# Designing a minibinder against archaeal large ribosomal subunit protein uL18

Target, uL18: MARGARTRVPFRRRREGRTDYRRRLRLLRSGLPRAVIRKSLNQTQVQIVTYDGQGDKIVASAVSVELRDLGWNVGTGNVPAAYLTGLLAGRRAVSKGVAQVILDLGRQDPMYGGRLFAAASGLVDAGVVLPHGEGVLPKKERIEGKHLGEAVAKLFAEVKAKVEAA

Starting binder: HSEEERKLSFRFAAVYELDMILSTFEYADDNYDEDDEEYQELAQAALDAAENFLEFVKKLKAEGFDPEYVDKVMSLLEDIIADQ

Here is the predicted structure of the unmutated complex.
């Protein structure tokens, strides 16, 4: 019935004091391409960064203000804009041969996590493979801007098509 | 696939597989005593995964594929297996 509640078998790795496997795994992970996503009040920036043995190299990037050149004439600090910025950066990354990344969100305020994951969703739709949890990505309706009105949703579709055509 | 895409695909798969192996050992250590059947089943599953992955990675090493990264993955797997 009772397990020997007073009997403890030491963790084998810890008892032997051999190696910090998690640190070694983290080192293996640190050489992988990253999608560095940063946000401010009004902008989202996505940078695709690789390591070339000498240092980090930015191989693709996009910032939400660029969307204005594609006809985006509404706010650039919202979920649809973040998604489109991620889509743009992702297509640029794929064209440069980088199609797998890990997310690097830094120490950003969790209250704005919706925009950060919207940018990640745009990267995924551009063909970039990245690990993410189930359900962390924003719902399609929020991405498309339907909560901001039909005119915004229509504009979103038009700008998205331009990003995908580039 | 380009050779660069193949290397990145392997490296992501390797990091994922290693994380799952370590997580399985950690879960067993956190939740069961070493003499529990549940511990033994989880630890054996993780060990089997490590040995299977090591066998695959050895084939990549023999092909000269991604050699510095493969060496680091192999070394980590070998140390994990030896600690059991």
């Amino acid at each position: 019935m009772a397990r020997g509640a007073r009997t403890r078998v030491p963790f084998r790795r810890r008892r032997e004091g051999r190696t910090d496997y998690r640190r070694r795994l983290r080192l293996l992970r640190s050489g992988l391409p990253r999608a560095v996503i940063r946000k401010s009040l009004n902008q989202t920036q996505v940078q695709i960064v690789t390591y070339d043995g000498q240092g980090d190299k930015i191989v693709a990037s996009a910032v939400s203000v660029e969307l204005r050149d594609l006809g985006w004439n509404v706010g650039t600090g919202n979920v649809p804009a973040a998604y489109l910025t991620g889509l743009l950066a992702g297509r640029r990354a794929v064209s440069k041969g980088v199609a797998q990344v890990i997310l690097d969100l830094g120490r950003q305020d969790p209250m704005y996590g919706g925009r950060l994951f919207a940018a990640a969703s745009g990267l995924v739709d551009a063909g970039v493979v990245l690990p993410h949890g189930e359900g962390v990505l924003p719902k399609k309706e929020r991405i498309e801007g339907k909560h901001l009105g039909e005119a915004v949703a229509k504009l979103f579709a038009e700008v998205k098509a331009k990003v995908e055509a580039a | 696939h380009s050779e660069e895409e193949r290397k990145l695909s392997f490296r992501f798969a390797a990091v994922y597989e290693l994380d799952m192996i370590l997580s399985t050992f950690e879960y067993a250590d956190d939740n069961y005593d070493e003499d529990d059947e549940e511990y033994q089943e989880l630890a054996q599953a993780a060990l089997d995964a490590a040995e299977n992955f090591l066998e695959f990675v050895k084939k990549l090493k023999a092909e000269g594929f991604d050699p510095e990264y493969v060496d680091k993955v192999m070394s980590l797997l070998e140390d994990i297996i030896a600690d059991q």

Every structure and every effect on binding described here is a computational prediction, not a measurement.

## Step 1: p.Leu18Ser/p.Leu76Phe

What happens when binder Leu18 shrinks to serine and Leu76 grows to phenylalanine?

Prediction: The pair comes out about level, so the starting design remains the incumbent. In helix 1, Ser18 only grazes target Leu25, where leucine rests against it. In helix 3, Phe76 keeps leucine's partners, target Tyr21 and Arg24. Contacts gained and lost elsewhere may balance out.

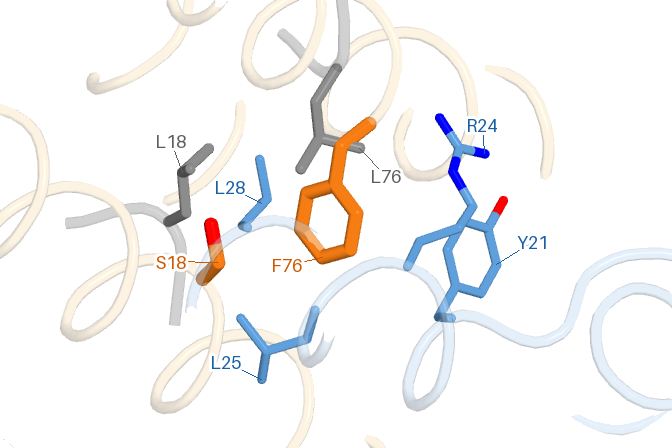
p.Leu18Ser/p.Leu76Phe, with old side chains gray, new ones orange, and target Tyr21, Arg24, Leu25 and Leu28 blue. Only one of the repeated predictions is pictured each time, with dashes for its possible hydrogen bonds; only those that persist from model to model count as bonds in the text.

## Step 2: p.Leu22Ile/p.Asp29Leu

How does the binder fare with isoleucine at 22 and leucine at 29?

Prediction: Neither ahead nor behind, and the incumbent stays. The pose shifts, but Ile22 still meets target Tyr21, Arg22 and Leu25, as suits a similar hydrophobic side chain. Leu29 gives up aspartate's contact with target Phe11.

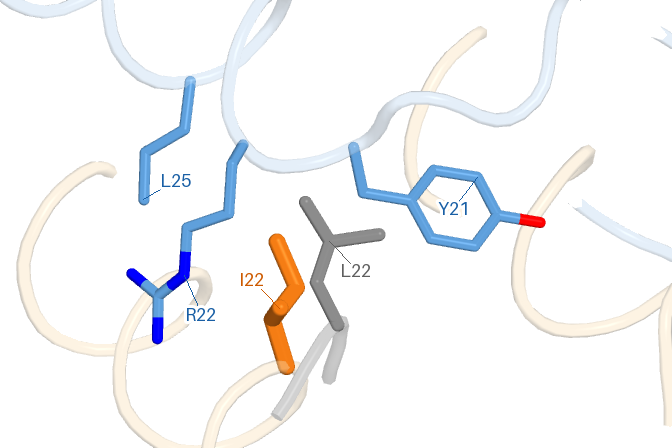
p.Leu22Ile beside target Tyr21, Arg22 and Leu25.

## Step 3: p.Phe12Ile/p.Tyr69Trp

What if binder position 12 trades its ring for isoleucine while 69 takes a larger ring?

Prediction: This design comes out far ahead and becomes the incumbent. Ile12 leaves target Leu32, Pro33 and Ile102, keeps Gln100 and Val101, and reaches Pro131. Trp69 loses tyrosine's hydrogen bond to the backbone of target Leu28 but touches both Leu28 and Leu32.

Binder Glu5 and Leu8 now engage target Gln100, suggesting that a smaller residue at 12 lets helix 1 settle against that loop. This step alone cannot separate the two mutations.

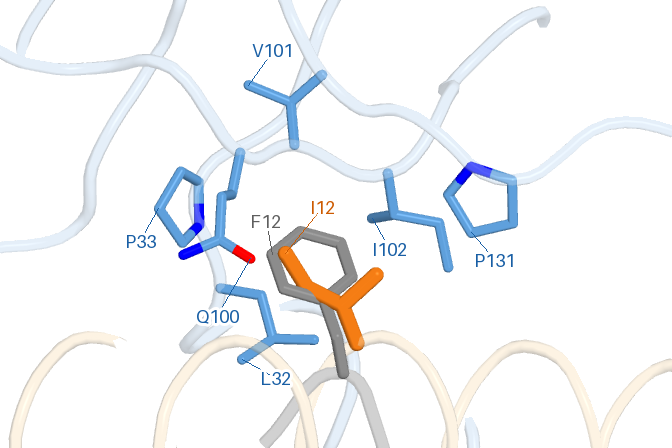
p.Phe12Ile among target Leu32, Pro33, Gln100, Val101, Ile102 and Pro131.

## Step 4: p.Ile12Phe/p.Asp30Gln

What follows from restoring binder Phe12 alongside glutamine at 30?

Prediction: The variant falls behind the incumbent. Phe12 recovers its earlier partners, while binder Glu5 and Leu8 let go of target Gln100. Position 30 has no lasting target contact in either form, making the ring the likelier cause.

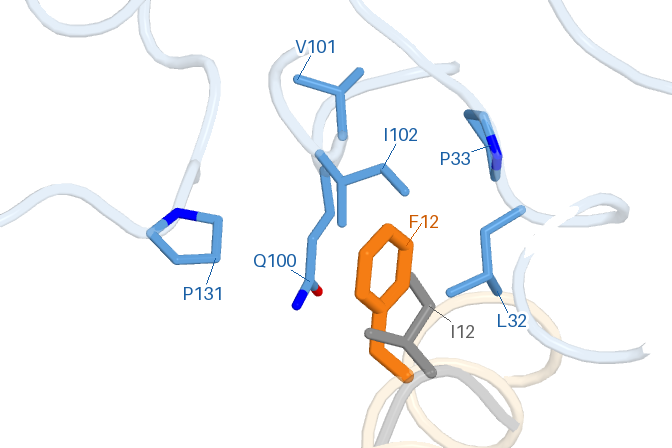
p.Ile12Phe near target Leu32, Pro33, Gln100 and Pro131.

## Step 5: p.Glu5His/p.Val15Trp

How do histidine at 5 and tryptophan at 15 suit the binder's first helix?

Prediction: They come out behind and are dropped. His5 still hydrogen-bonds to target Gln100. Val15 nestles among target Leu25, Leu28, Arg29, Leu32 and Ile102; tryptophan adds a hydrogen bond to the Leu25 backbone but loses Leu32. This largely hydrophobic patch may prefer a compact side chain.

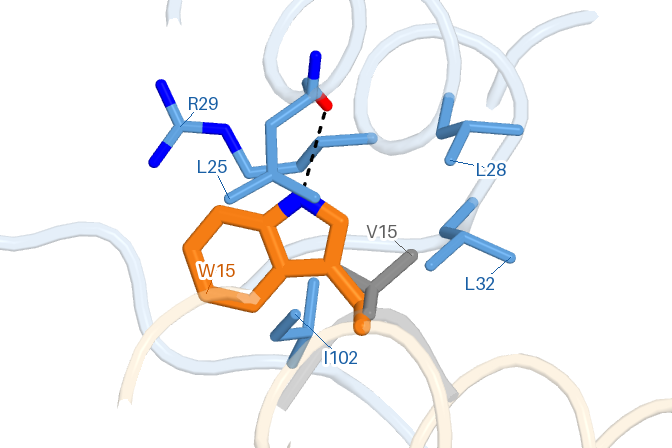
p.Val15Trp among target Leu25, Leu28, Arg29, Leu32 and Ile102.

## Step 6: p.Leu8Asp/p.Val15Tyr

What about aspartate at binder position 8 with tyrosine at 15?

Prediction: The pair lands far behind, leaving the incumbent in place. The variant cannot be reliably placed on the target, so its contacts are unknown. Charge may be costly where Leu8 lies against target Pro33 and Gln100, and tyrosine may crowd valine's site.

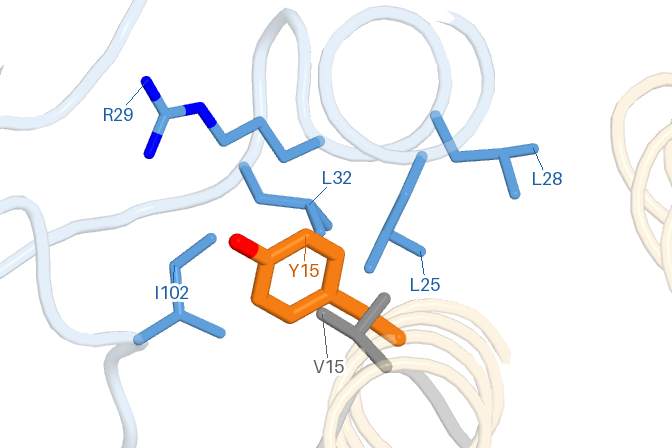
p.Val15Tyr with target Leu25, Leu28, Arg29, Leu32 and Ile102.

## Step 7: p.Ile12Phe/p.Leu42Met

How does binder Phe12 do when paired with methionine at 42, in helix 2?

Prediction: It comes out behind, and the incumbent holds. Phe12 trades target Pro131 for Leu32, Pro33 and Ile102. The pose shifts, binder Glu5 loses its backbone hydrogen bond to target Gln100, and binder Val15 parts from target Ile102. Neither residue at 42 steadily touches the target, again implicating the ring.

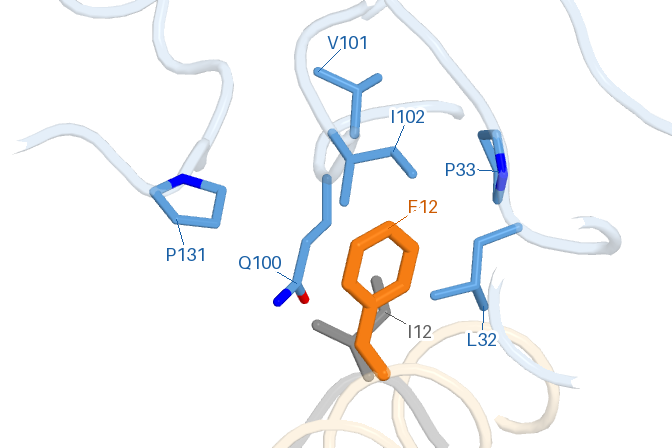
p.Ile12Phe beside target Leu32, Pro33, Ile102 and Pro131.

## Step 8: p.Ser9Ala/p.Trp69Tyr

What happens when binder Ser9 becomes alanine and position 69 returns to tyrosine?

Prediction: The variant comes out ahead and is the new incumbent. Tyr69 gives up target Leu32 but regains its hydrogen bond to the backbone of target Leu28, a residue that binder Val73 touches again. Ala9, like serine, only brushes target Gln100, though alanine generally favors a helix. Either mutation could be responsible, but tryptophan appears unnecessary for the gain in step 3.

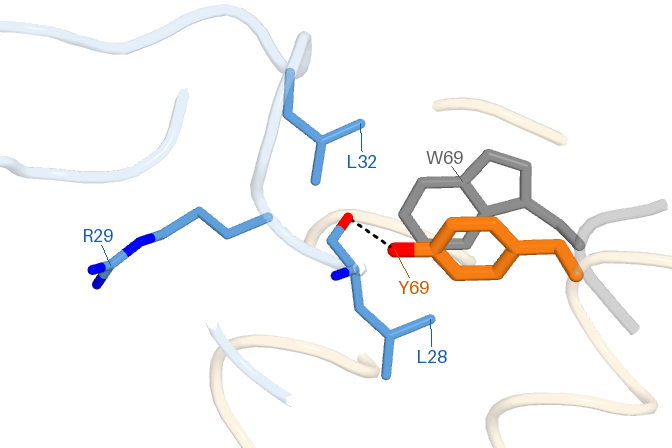
p.Trp69Tyr near target Leu28, Arg29 and Leu32.

## Step 9: p.Arg6Met/p.Thr24Val

What do hydrophobic replacements for binder Arg6 and Thr24 do?

Prediction: The result is roughly a tie, and neither is kept. Both helix 1 positions lack a steady target partner before and after, which may explain their tolerance.

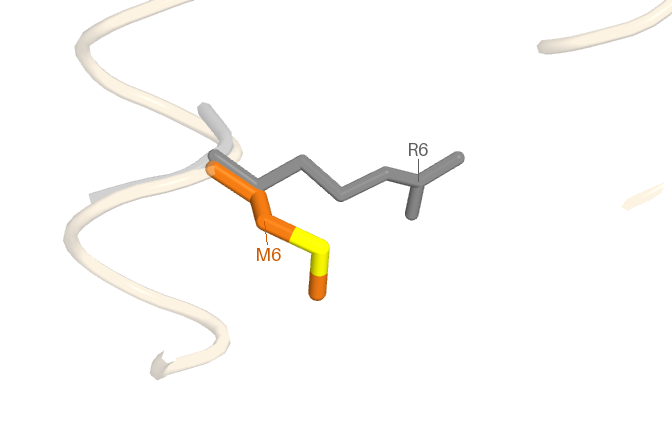
p.Arg6Met, with no target residue near enough to draw.

## Step 10: p.Ile80Lys/p.Asp83Asn

How does the binder's third helix respond to lysine at 80 and asparagine at 83?

Prediction: The design drops far behind and is discarded. In the incumbent, Ile80 leans on target Tyr21 and Asp83 hydrogen-bonds to it. The variant has no dependable pose to inspect, but adding a positive charge and removing a negative one plausibly suits this arginine-rich surface poorly.

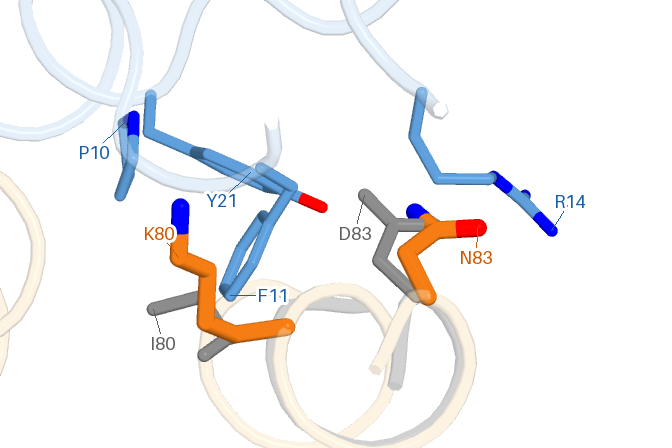
p.Ile80Lys/p.Asp83Asn laid onto the earlier design's pose, with target Pro10, Phe11, Arg14 and Tyr21.

## Step 11: p.Leu8His/p.Asp29Trp

Where do histidine at 8 and tryptophan at 29 leave the binder?

Prediction: Far behind the incumbent. His8 keeps target Pro33 but loses Gln100. Asp29 forms a salt bridge with target Arg8, whereas Trp29 finds no stable partner. The pose shifts, and binder Tyr16 leaves target His132 and Gly133. Either mutation could drive the decline.

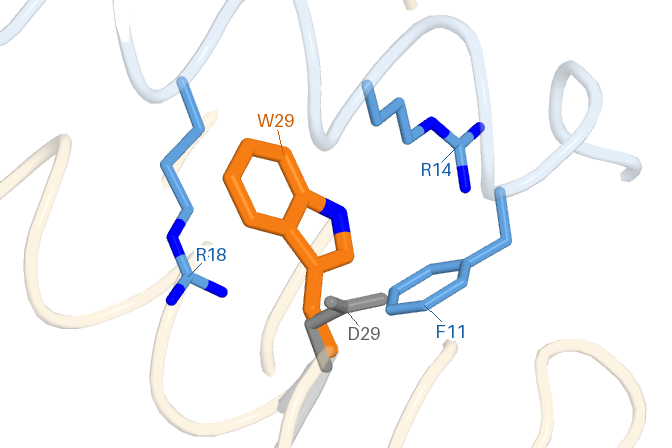
p.Asp29Trp, with the old binder laid onto the new pose near target Phe11, Arg14 and Arg18.

## Step 12: p.Leu76Phe/p.Asp83Arg

What if binder Phe76 accompanies a charge reversal at 83?

Prediction: The two designs finish about even, so the incumbent stays. Phe76 adds target Leu25 and Leu28 to leucine's contacts. Arg83 loses the hydrogen bond to target Tyr21 and sits against the like-charged target Arg18. Extra packing may offset the repulsion.

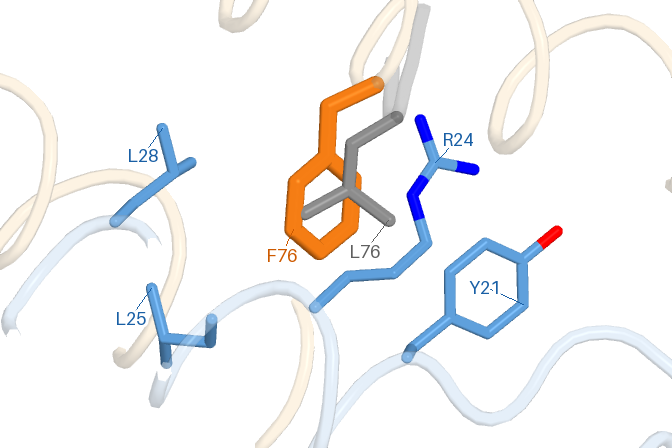
p.Leu76Phe beside target Tyr21, Arg24, Leu25 and Leu28.

## Step 13: p.Met20Gln/p.Asp29Glu

How does the binder fare with glutamine at 20 and a longer acid at 29?

Prediction: It moves ahead and takes over as incumbent. The pose shifts, and the salt bridge from position 29 switches from target Arg8 to Arg18. Glutamate's reach may help, although position 20, which has no persistent target contact either way, could contribute indirectly.

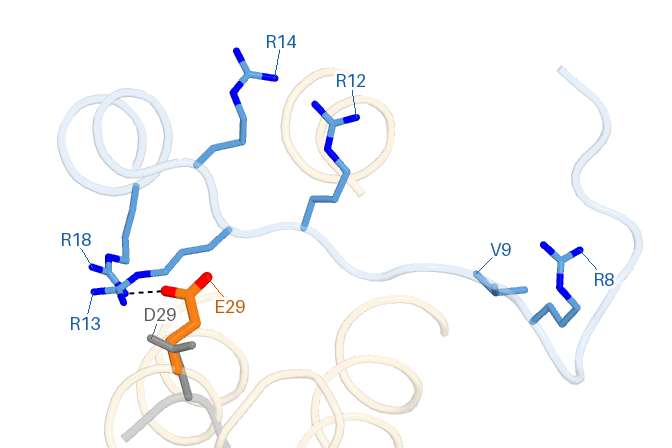
p.Asp29Glu near target Arg8, Arg12, Arg13, Arg14 and Arg18.

## Step 14: p.Tyr16Ile/p.Leu22Ile

What comes of isoleucine at both binder positions 16 and 22?

Prediction: The pair comes out behind and is not kept. In a shifted pose, Ile16 retains target Pro131 but loses His132 and, lacking a hydroxyl, the hydrogen bond to the Gly133 backbone. Ile22 keeps leucine's partners, as in step 2, so losing tyrosine is the likelier cost.

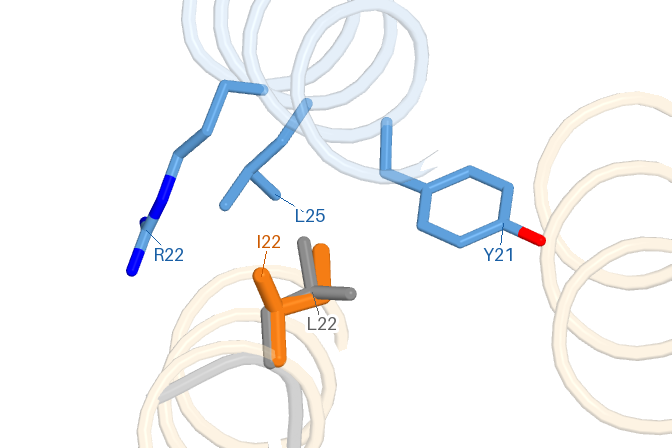
p.Leu22Ile, with the old binder laid onto the new pose beside target Tyr21, Arg22 and Leu25.

## Step 15: p.Ile12Phe/p.Glu51Lys

What does binder Phe12 do together with lysine at 51?

Prediction: The variant comes out far behind the incumbent. Phe12 again meets target Leu32 and Pro33 instead of Pro131, the pose shifts, and binder Glu5 and Leu8 lose target Gln100. Position 51, in helix 2, makes no regular target contact in either form, and the contacts do not explain why this drop exceeds those in steps 4 and 7.

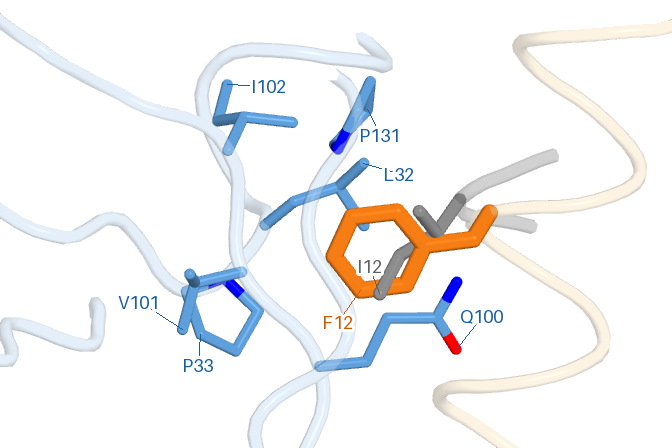
p.Ile12Phe among target Leu32, Pro33, Gln100, Val101, Ile102 and Pro131.

## What the predictions favor

The best design comes from step 13. It carries p.Ser9Ala/p.Phe12Ile/p.Met20Gln/p.Asp29Glu and comes out far ahead of the start in the prediction, with a confidently modelled interface.

Final binder: HSEEERKLAFRIAAVYELDQILSTFEYAEDNYDEDDEEYQELAQAALDAAENFLEFVKKLKAEGFDPEYVDKVMSLLEDIIADQ

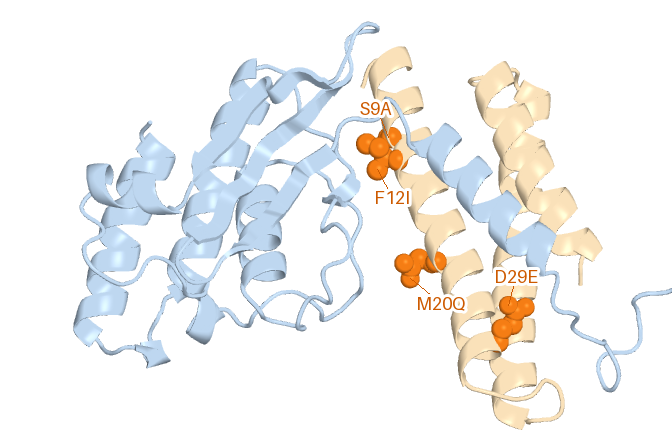
The final complex, with the target pale blue, the binder pale orange and side chains that differ from the start as orange spheres.

Along binder helix 1, the predictions favor compact hydrophobic residues: Leu8 against target Pro33 and Gln100, Ile12 against target Val101, Ile102 and Pro131, and Val15 among target Leu25, Leu28 and Leu32. Binder Tyr16 offers a ring and a hydrogen bond to the target's Pro131–Gly133 loop, while binder position 22 accepts leucine or isoleucine.

In binder helix 3, they favor Tyr69 bonding to the backbone of target Leu28, and hydrophobic residues at 76 and 80 beside target Tyr21. Binder acids complement the target's arginines: Asp19 and Glu26 pair with Arg22, Glu29 with Arg18, Asp79 with Arg24, and Asp83 with Arg14.

Since the mutations come in pairs, individual blame is an inference. Still, predicted binding favors avoiding aromatic rings at binder positions 12 and 15, polar replacements for Leu8, the loss of Tyr16, and lysine at 80 combined with a neutral residue at 83.